Substitutions in a minibinder against Ktr system potassium uptake protein A

The target was Ktr system potassium uptake protein A from Oceanospirillales, possibly a single domain of it.

Target sequence: MKRNRIAVIGLGRFGQALATEAQKNSIEVLAIDRNESLVNDIADQVSEAIIADCTNPKAISAIDWQQFSTVIVAIGSDIKNSMMAVILLQEAGVKNLWCKVQDRYHAALVSRMGVQKVISPEEEMGRRAGRHLRHPDMLQQMQLTENQYVAEIKIVNIVEQRSFMSTIKSQDLILLAIKLKKQTEFEMAREIPSRFYPGDKVLVMSKTREGFTWPTLLS

Starting binder sequence: MRRRSASPLVVDRNGEPRNLPPDSEVVAVLSDDGEATIYLVRQLDTGETFRVRVGRNRSGRRIAAILS

A model of the two together, with the target as the first chain:
Amino acid sequence: MKRNRIAVIGLGRFGQALATEAQKNSIEVLAIDRNESLVNDIADQVSEAIIADCTNPKAISAIDWQQFSTVIVAIGSDIKNSMMAVILLQEAGVKNLWCKVQDRYHAALVSRMGVQKVISPEEEMGRRAGRHLRHPDMLQQMQLTENQYVAEIKIVNIVEQRSFMSTIKSQDLILLAIKLKKQTEFEMAREIPSRFYPGDKVLVMSKTREGFTWPTLLS
Amino acid sequence: MRRRSASPLVVDRNGEPRNLPPDSEVVAVLSDDGEATIYLVRQLDTGETFRVRVGRNRSGRRIAAILS
């Protein structure tokens, strides 16, 4: 088996979830937090767990960081402690460093420091929730590239083909695939039904995240 | 030469820290009260020392703490 060992520093909600999920996917995890209670809580769910303050240079030097393919700094809301840990890990020679950030300023700082991956979970989830409030019929949305957004949309009313295609065109969307209620899989949108019924689903693509306003127009 | 494991800082059955950073050694036992043992560890390349406390949590699992 390929050696894939990671270290997760900070065992708040995000760090704990990341560490346990990685372990479930056969990644060997060292979980680290200065809070003994948090370390004890995760100890039986990961490969190793230790108590250490990774804002302290002595604690950093006491750990062999070269054995990890990735080190994740998931320290909570204290940006200064997050930054200090990043600096010390970089000085210790960590090459693949991921950092959880609280806001855009924290993200900008760690990006300029050369962190390899920036994770903004609260912002991403907040934006996702906001989009859902505007488009309750949108079941999923994903960004494929800078200018390609795909959404899975559930049909909630009876919609004639003409009205559906007029909406697609007016919103500058591309119809990719259709899954009729009775089907188990999406099929390419080569043949469009004369009418859509509640429970049918469609995959549509837009050049912008904001391009998915049409679901409420079909109600 | 003593065996080095790939695992991060842990302690073996005899209470000795294992999987320390390369080129480090236990140079003293500073205390042992039956519940926890505190070791003094030296990094051979720098001469710097740090303390490691090894004790058991409520479930009986040995947990290492790097003391500041």

All structures and binding changes described here were computed, and none was measured experimentally.

The first mutant was Leu20→Phe + Gly55→Phe + Ala64→Ser. Binder residues Leu20, in a loop, and Gly55, in the third strand, had no stable contacts, while Ala64, in the fourth strand, shared a backbone hydrogen bond with target Ile51. It ranked higher and became the incumbent. Phe20 lay against target Glu48, Ile50 and Ile63, Phe55 reached target Glu36 and Ile51, and Ser64 kept the backbone bond. The rings probably buried more hydrophobic surface, though neither was tested alone.

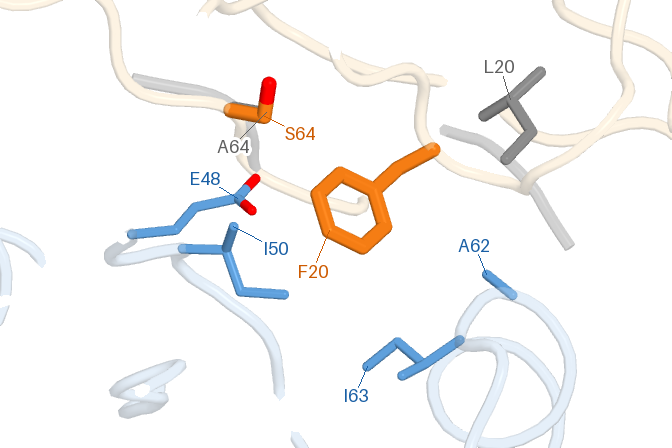
Ala64→Ser and Leu20→Phe near target Glu48, Ile50, Ala62 and Ile63, with old side chains gray, new ones orange and target residues blue. Only one of the repeated predictions is pictured each time, with dashes for its possible hydrogen bonds; the description keeps to bonds found in a majority of the models.

Phe55→Trp + Arg61→Gln changed that new ring and a fourth-strand arginine, which hydrogen-bonded to the target backbone at Ala43, Val46 and Ser47 and formed a salt bridge with Asp44. Computed binding went down, and the mutant could not be placed reliably. Tryptophan may have been too bulky, or neutral glutamine a poor stand-in for arginine.

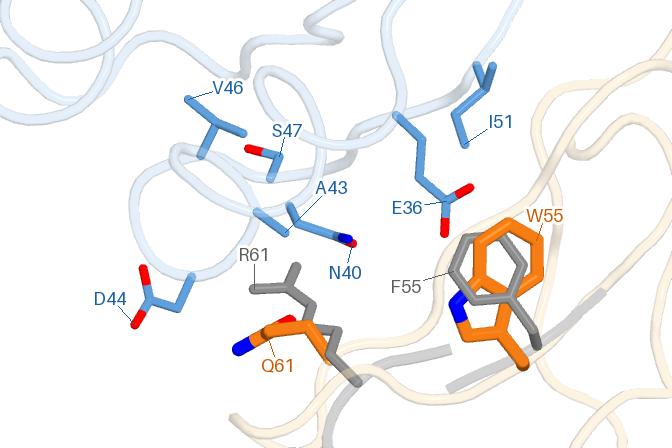
Arg61→Gln and Phe55→Trp with target Glu36, Asp44, Ser47 and Ile51.

Asn14→Asp + Arg61→Lys altered the same arginine and a loop residue that grazed target Glu28. The ranking hardly moved, and the incumbent stayed. Asp14 had no lasting contact, while Lys61 rested on target Ala43 and bonded to the Ser47 backbone. A long cationic side chain apparently sufficed here, even without the salt bridge.

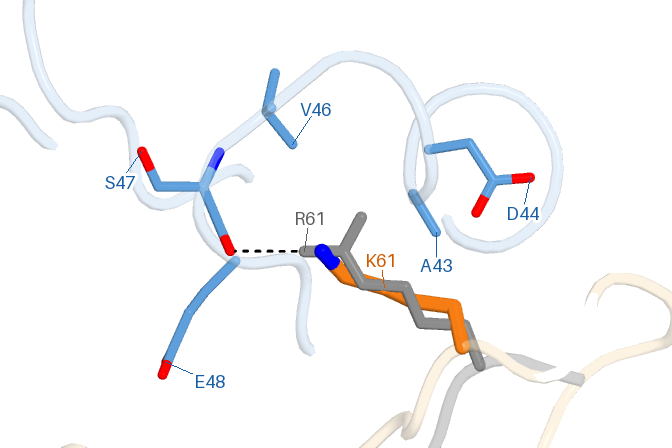
Arg61→Lys beside target Ala43, Asp44, Val46 and Ser47.

In Ser59→Arg + Ser64→Trp, the first serine, in a loop, had hydrogen-bonded to target Asp44 and the second to the Ile51 backbone. The pair was expected to hurt. No dependable pose emerged, perhaps because large side chains crowded positions where the chains ran close together.

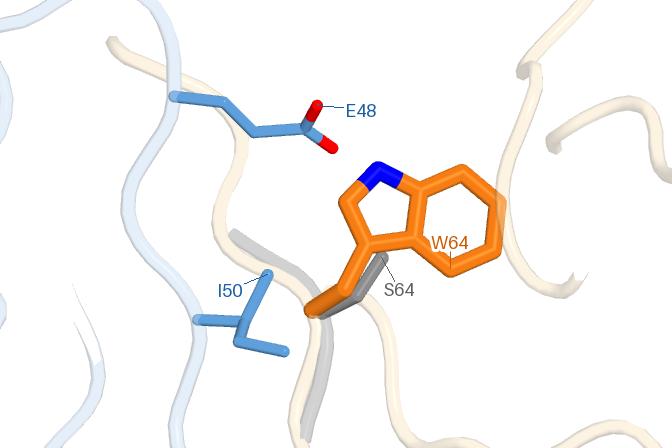
Ser64→Trp near target Glu48 and Ile50.

Glu16→Tyr + Arg61→Tyr + Ile66→Met replaced a loop residue without steady contacts, the backbone-binding arginine, and a fourth-strand isoleucine. Ile66 had paired with the target's Ile51 backbone and nestled among Ala52, Ala59, Ala62 and Ile63. This mutant ranked far lower, with its placement uncertain. Disturbing a polar anchor and a hydrophobic one together was a plausible cause.

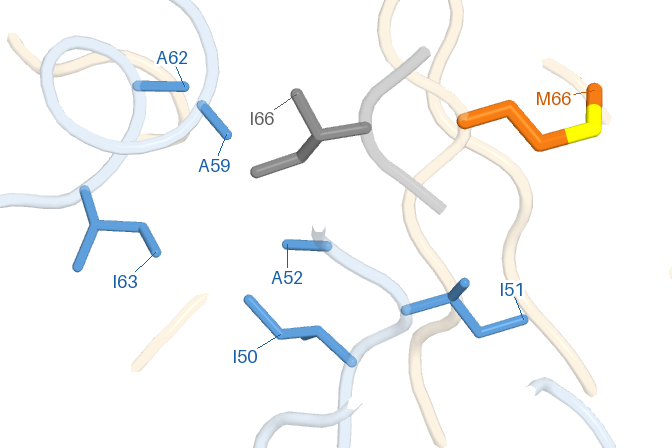
Ile66→Met among target Ile51, Ala52, Ala59, Ala62 and Ile63.

Phe20→Val + Pro22→Asn changed loop residues that had touched target Glu48, Ile50 and Ile63, and target Asp64, respectively. Computed binding fell. Asn22 still met Asp64, but Val20 retained only Ile50, and binder Pro21 lost target Ala62. Valine was probably too short to span the patch.

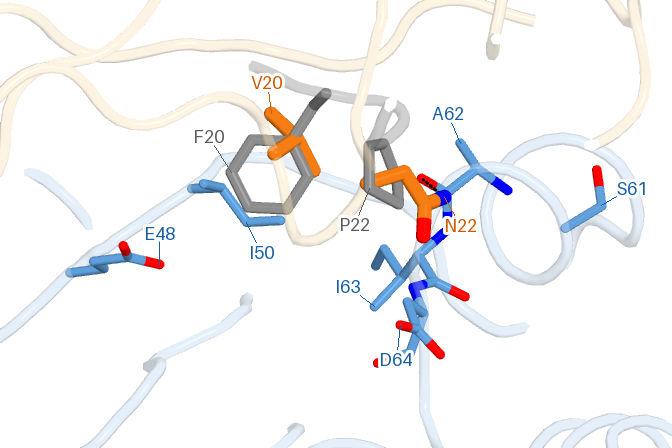
Phe20→Val and Pro22→Asn with target Glu48, Ile50, Ile63 and Asp64.

Pro22→Gly + Asn57→Thr removed the proline lying on target Asp64 and a third-strand asparagine that brushed target Asn40 and Ala43. The result ranked lower. Thr57 settled against Asn40, but Gly22 only skimmed target Asp64 and Gln67. Binder Pro21 shifted from target Ala62 to Leu30, and binder Thr49 lost a hydrogen bond to target Lys58. Glycine may have loosened the loop.

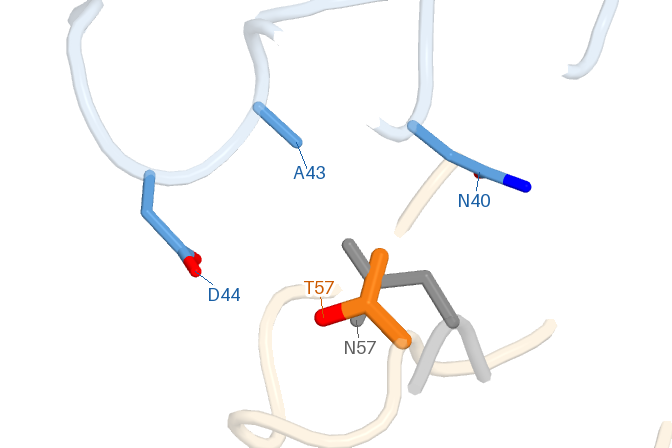
Asn57→Thr beside target Asn40, Ala43 and Asp44.

Phe20→Leu + Ala28→Pro + Asn57→Thr changed the ring on target Glu48, Ile50 and Ile63, a first-strand alanine without contacts, and the same asparagine. These substitutions were expected to hurt. Thr57 again met target Asn40, but Leu20 merely grazed target Ala62 and Asp64, and binder Arg53 lost its salt bridge to target Glu36. Leucine seemed unable to reach the patch from this loop conformation, and proline may have distorted the strand.

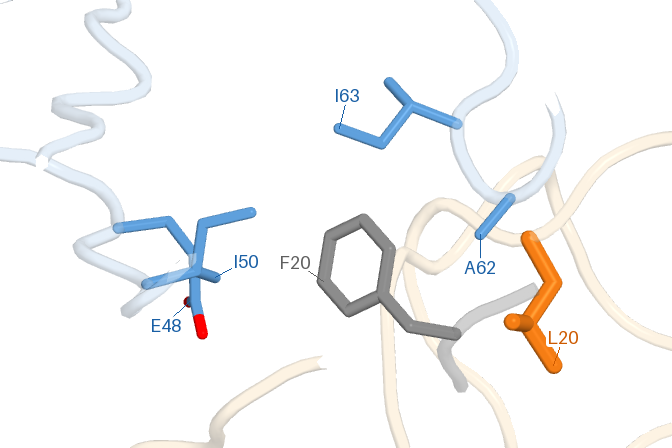
Phe20→Leu near target Glu48, Ile50, Ala62 and Ile63.

Ile63→Arg + Ala65→Lys + Ile66→Phe rewrote the binder's fourth strand, where Ile63 and Ala65 covered target Ile51 and Ile66 sat among target Ala52, Ala59, Ala62 and Ile63. Computed binding dropped steeply, leaving no credible pose. Two charges on a hydrophobic surface and a ring in isoleucine's place probably disrupted the strand pairing.

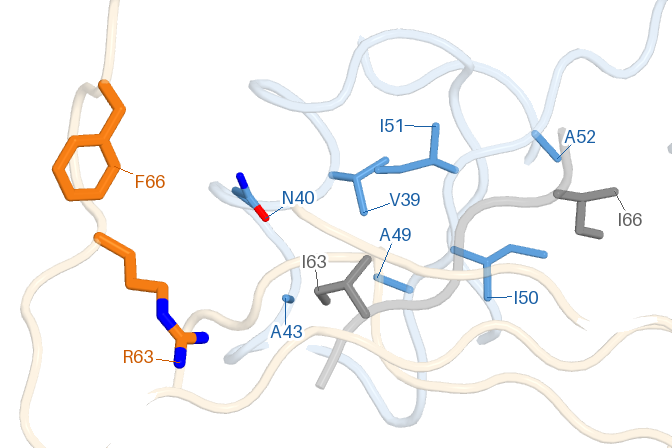
Ile66→Phe and Ile63→Arg, laid onto the incumbent's pose, near target Val39, Ile50, Ile51 and Ala52.

Thr49→Arg + Phe55→Val altered binder residues that had, respectively, made a backbone hydrogen bond to target Lys58 and leaned on target Glu36 and Ile51. The mutant ranked much lower and had no reliable placement. Arginine might have repelled Lys58, while valine offered less surface to cover Ile51.

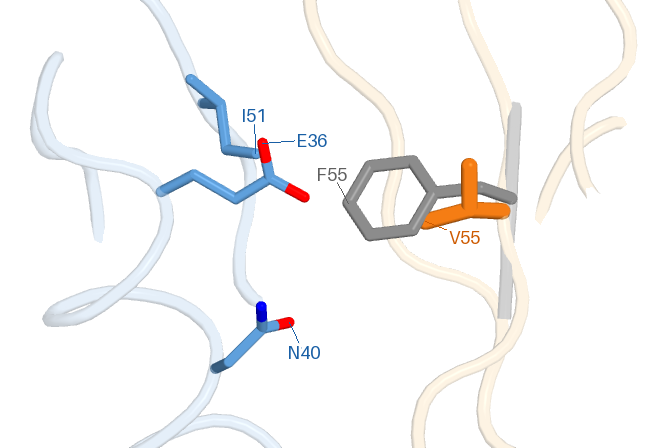
Phe55→Val with target Glu36, Asn40 and Ile51.

Phe50→Glu + Phe55→His exchanged two third-strand rings, one on target Lys58, Ser61 and Ala62, the other on target Glu36 and Ile51. Computed binding went down. Glu50 kept only Ala62, and His55 hydrogen-bonded to target Glu36 and Asn40 but left Ile51. The new polar bonds apparently did not repay the lost packing.

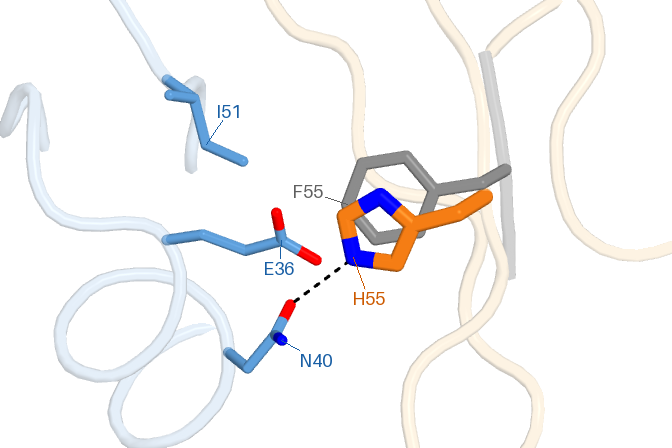
Phe55→His with target Glu36, Asn40 and Ile51.

Arg13→Phe + Arg61→Ser removed two binder arginines. Arg13, in a loop, had bonded to the target backbone at Gln45 and Ser47, close to the stretch held by Arg61. The change was expected to hurt. Phe13 rested on Ser47 without those bonds, and Ser61 made only glancing contact with target Ala43 and Asp44. Neither seemed able to replace arginine's combination of reach and hydrogen-bond donors.

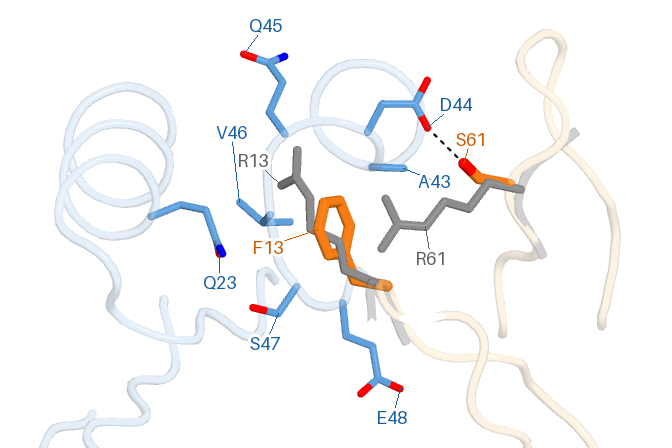
Arg13→Phe and Arg61→Ser around target Ala43, Asp44, Gln45 and Ser47.

Phe50→Val + Arg61→His replaced the ring on target Lys58, Ser61 and Ala62, along with the arginine bonded to target Ala43, Asp44, Val46 and Ser47. It ranked lower. Val50 scarcely reached Ala62, and His61 touched Ala43 and Asp44 without hydrogen bonds, so both were probably too short.

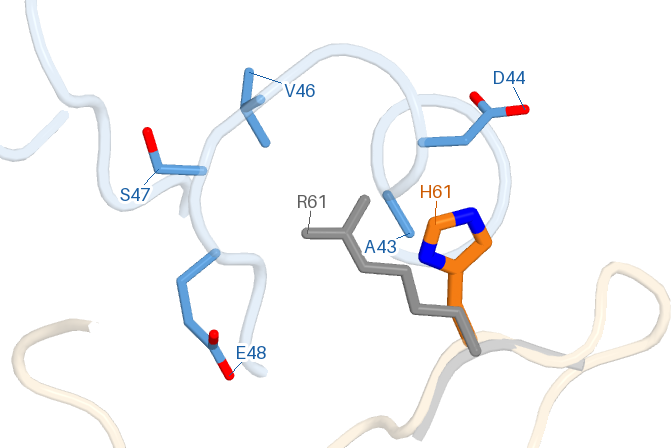
Arg61→His beside target Ala43, Asp44, Val46 and Ser47.

Arg13→His + Pro22→Lys + Arg61→Trp changed both arginines bonded to the target backbone around Ser47, plus the proline on target Asp64. Computed binding declined. Lys22 gained a salt bridge to Asp64, but His13 lost steady contact and Trp61 merely lay against target Asp44. One new ion pair seemingly could not offset the missing backbone bonds.

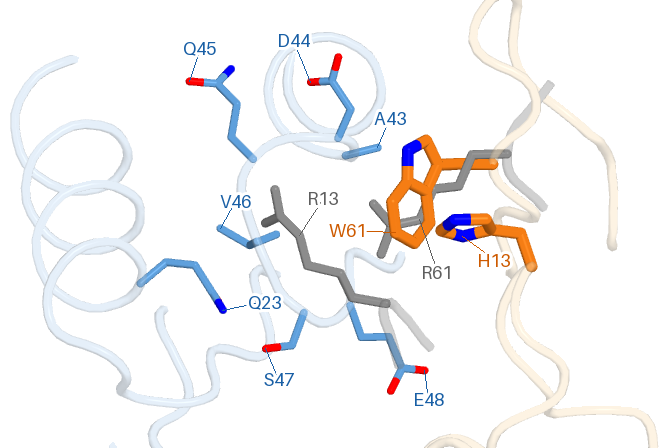
Arg61→Trp and Arg13→His around target Asp44, Gln45, Val46 and Ser47.

Arg4→Ala + Pro21→Phe replaced a contact-free residue near the binder's N terminus and the loop proline on target Ala62. Computed binding went up, making this the incumbent. Ala4 remained unengaged, while Phe21 lay on target Ile50. Binder Phe20 now reached target Leu30, and binder Asn19 made a backbone hydrogen bond to target Gln67. Removing proline may have let the loop settle more closely, although the substitutions were not separated.

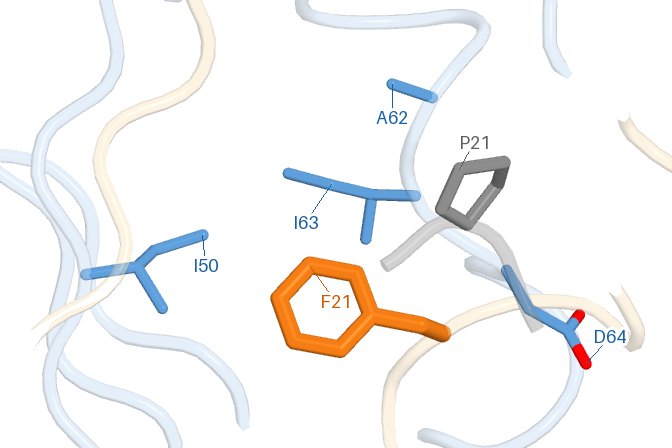
Pro21→Phe, with the old binder laid onto the new pose, near target Ile50, Ala62, Ile63 and Asp64.

Phe20→Asp + Arg61→Lys + Ile66→Ser came next. Binder Phe20 now contacted target Leu30, Ser47, Glu48 and Phe68, with backbone bonds to Asp64 and Gln67, while Arg61 and Ile66 held their earlier sites. The mutant ranked far lower, and its pose was unresolved. Since Lys61 had been tolerated before, the likelier cause was putting polar residues into two hydrophobic sites.

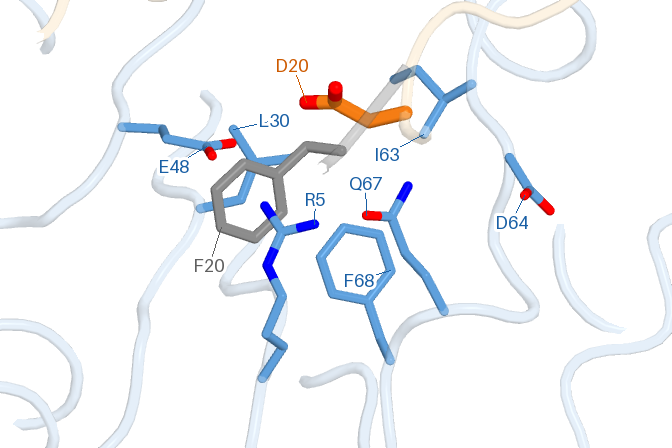
Phe20→Asp among target Leu30, Glu48, Asp64 and Phe68.

Phe20→Leu + Pro22→Ala changed that same ring and a proline resting on target Ala62, Ile63 and Asp64. The pair was expected to help and was carried forward. Leu20 fitted among target Leu30, Ile50, Ile63 and Phe68, keeping both backbone bonds. Ala22, which has the amide hydrogen that proline lacks, bonded to the target's Ala62 backbone. Leucine had featured in a lower-ranked mutant earlier, so its fit here probably depended on the remodelled loop.

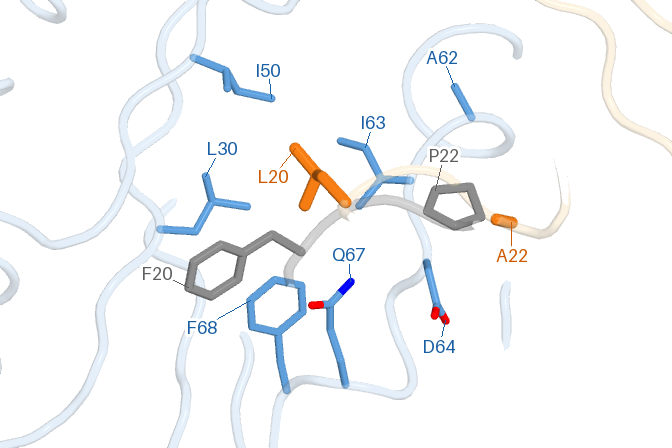
Phe20→Leu and Pro22→Ala with target Leu30, Ile50, Ala62, Ile63 and Phe68.

That mutant was the best overall, ranking far higher than the start with a confidently predicted interface. It carried Arg4→Ala + Pro21→Phe + Pro22→Ala + Gly55→Phe + Ala64→Ser, with position 20 back at leucine.

Final binder sequence: MRRASASPLVVDRNGEPRNLFADSEVVAVLSDDGEATIYLVRQLDTGETFRVRVFRNRSGRRISAILS

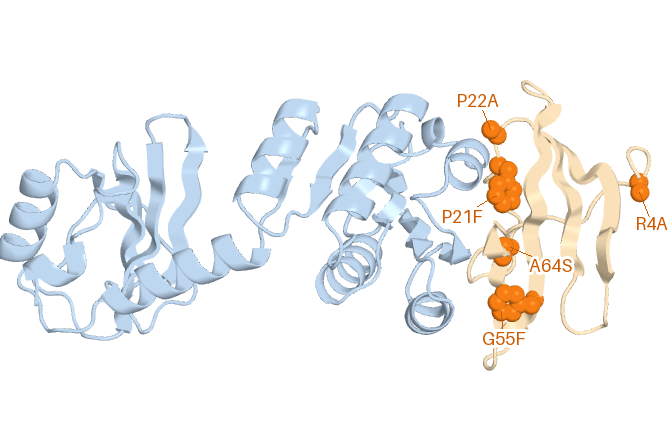
The whole final complex, with the target pale blue, the binder pale orange and side chains that differ from the start as orange spheres.

The predictions favored a binder strand paired with target Ile51 through the backbones of positions 64 and 66. Around it they favored hydrophobic residues: binder Ile63, Ala65 and Phe55 on target Ile51, binder Ile66 against target Ala52, Ala59 and Ile63, and binder Phe50 on target Ala62. In the binder's loop, they favored leucine at 20 against target Leu30, Ile50, Ile63 and Phe68, followed by phenylalanine and alanine in place of two prolines. Along target Ala43 to Ser47, they favored long, cationic hydrogen-bond donors, with arginine at binder 13 and arginine or lysine at 61.

Mostly on the evidence of combined substitutions, they disfavored charged or polar residues at the hydrophobic sites, anything but phenylalanine among the replacements tried at binder 55, tryptophan at 64, and short or aromatic substitutes for those two arginines.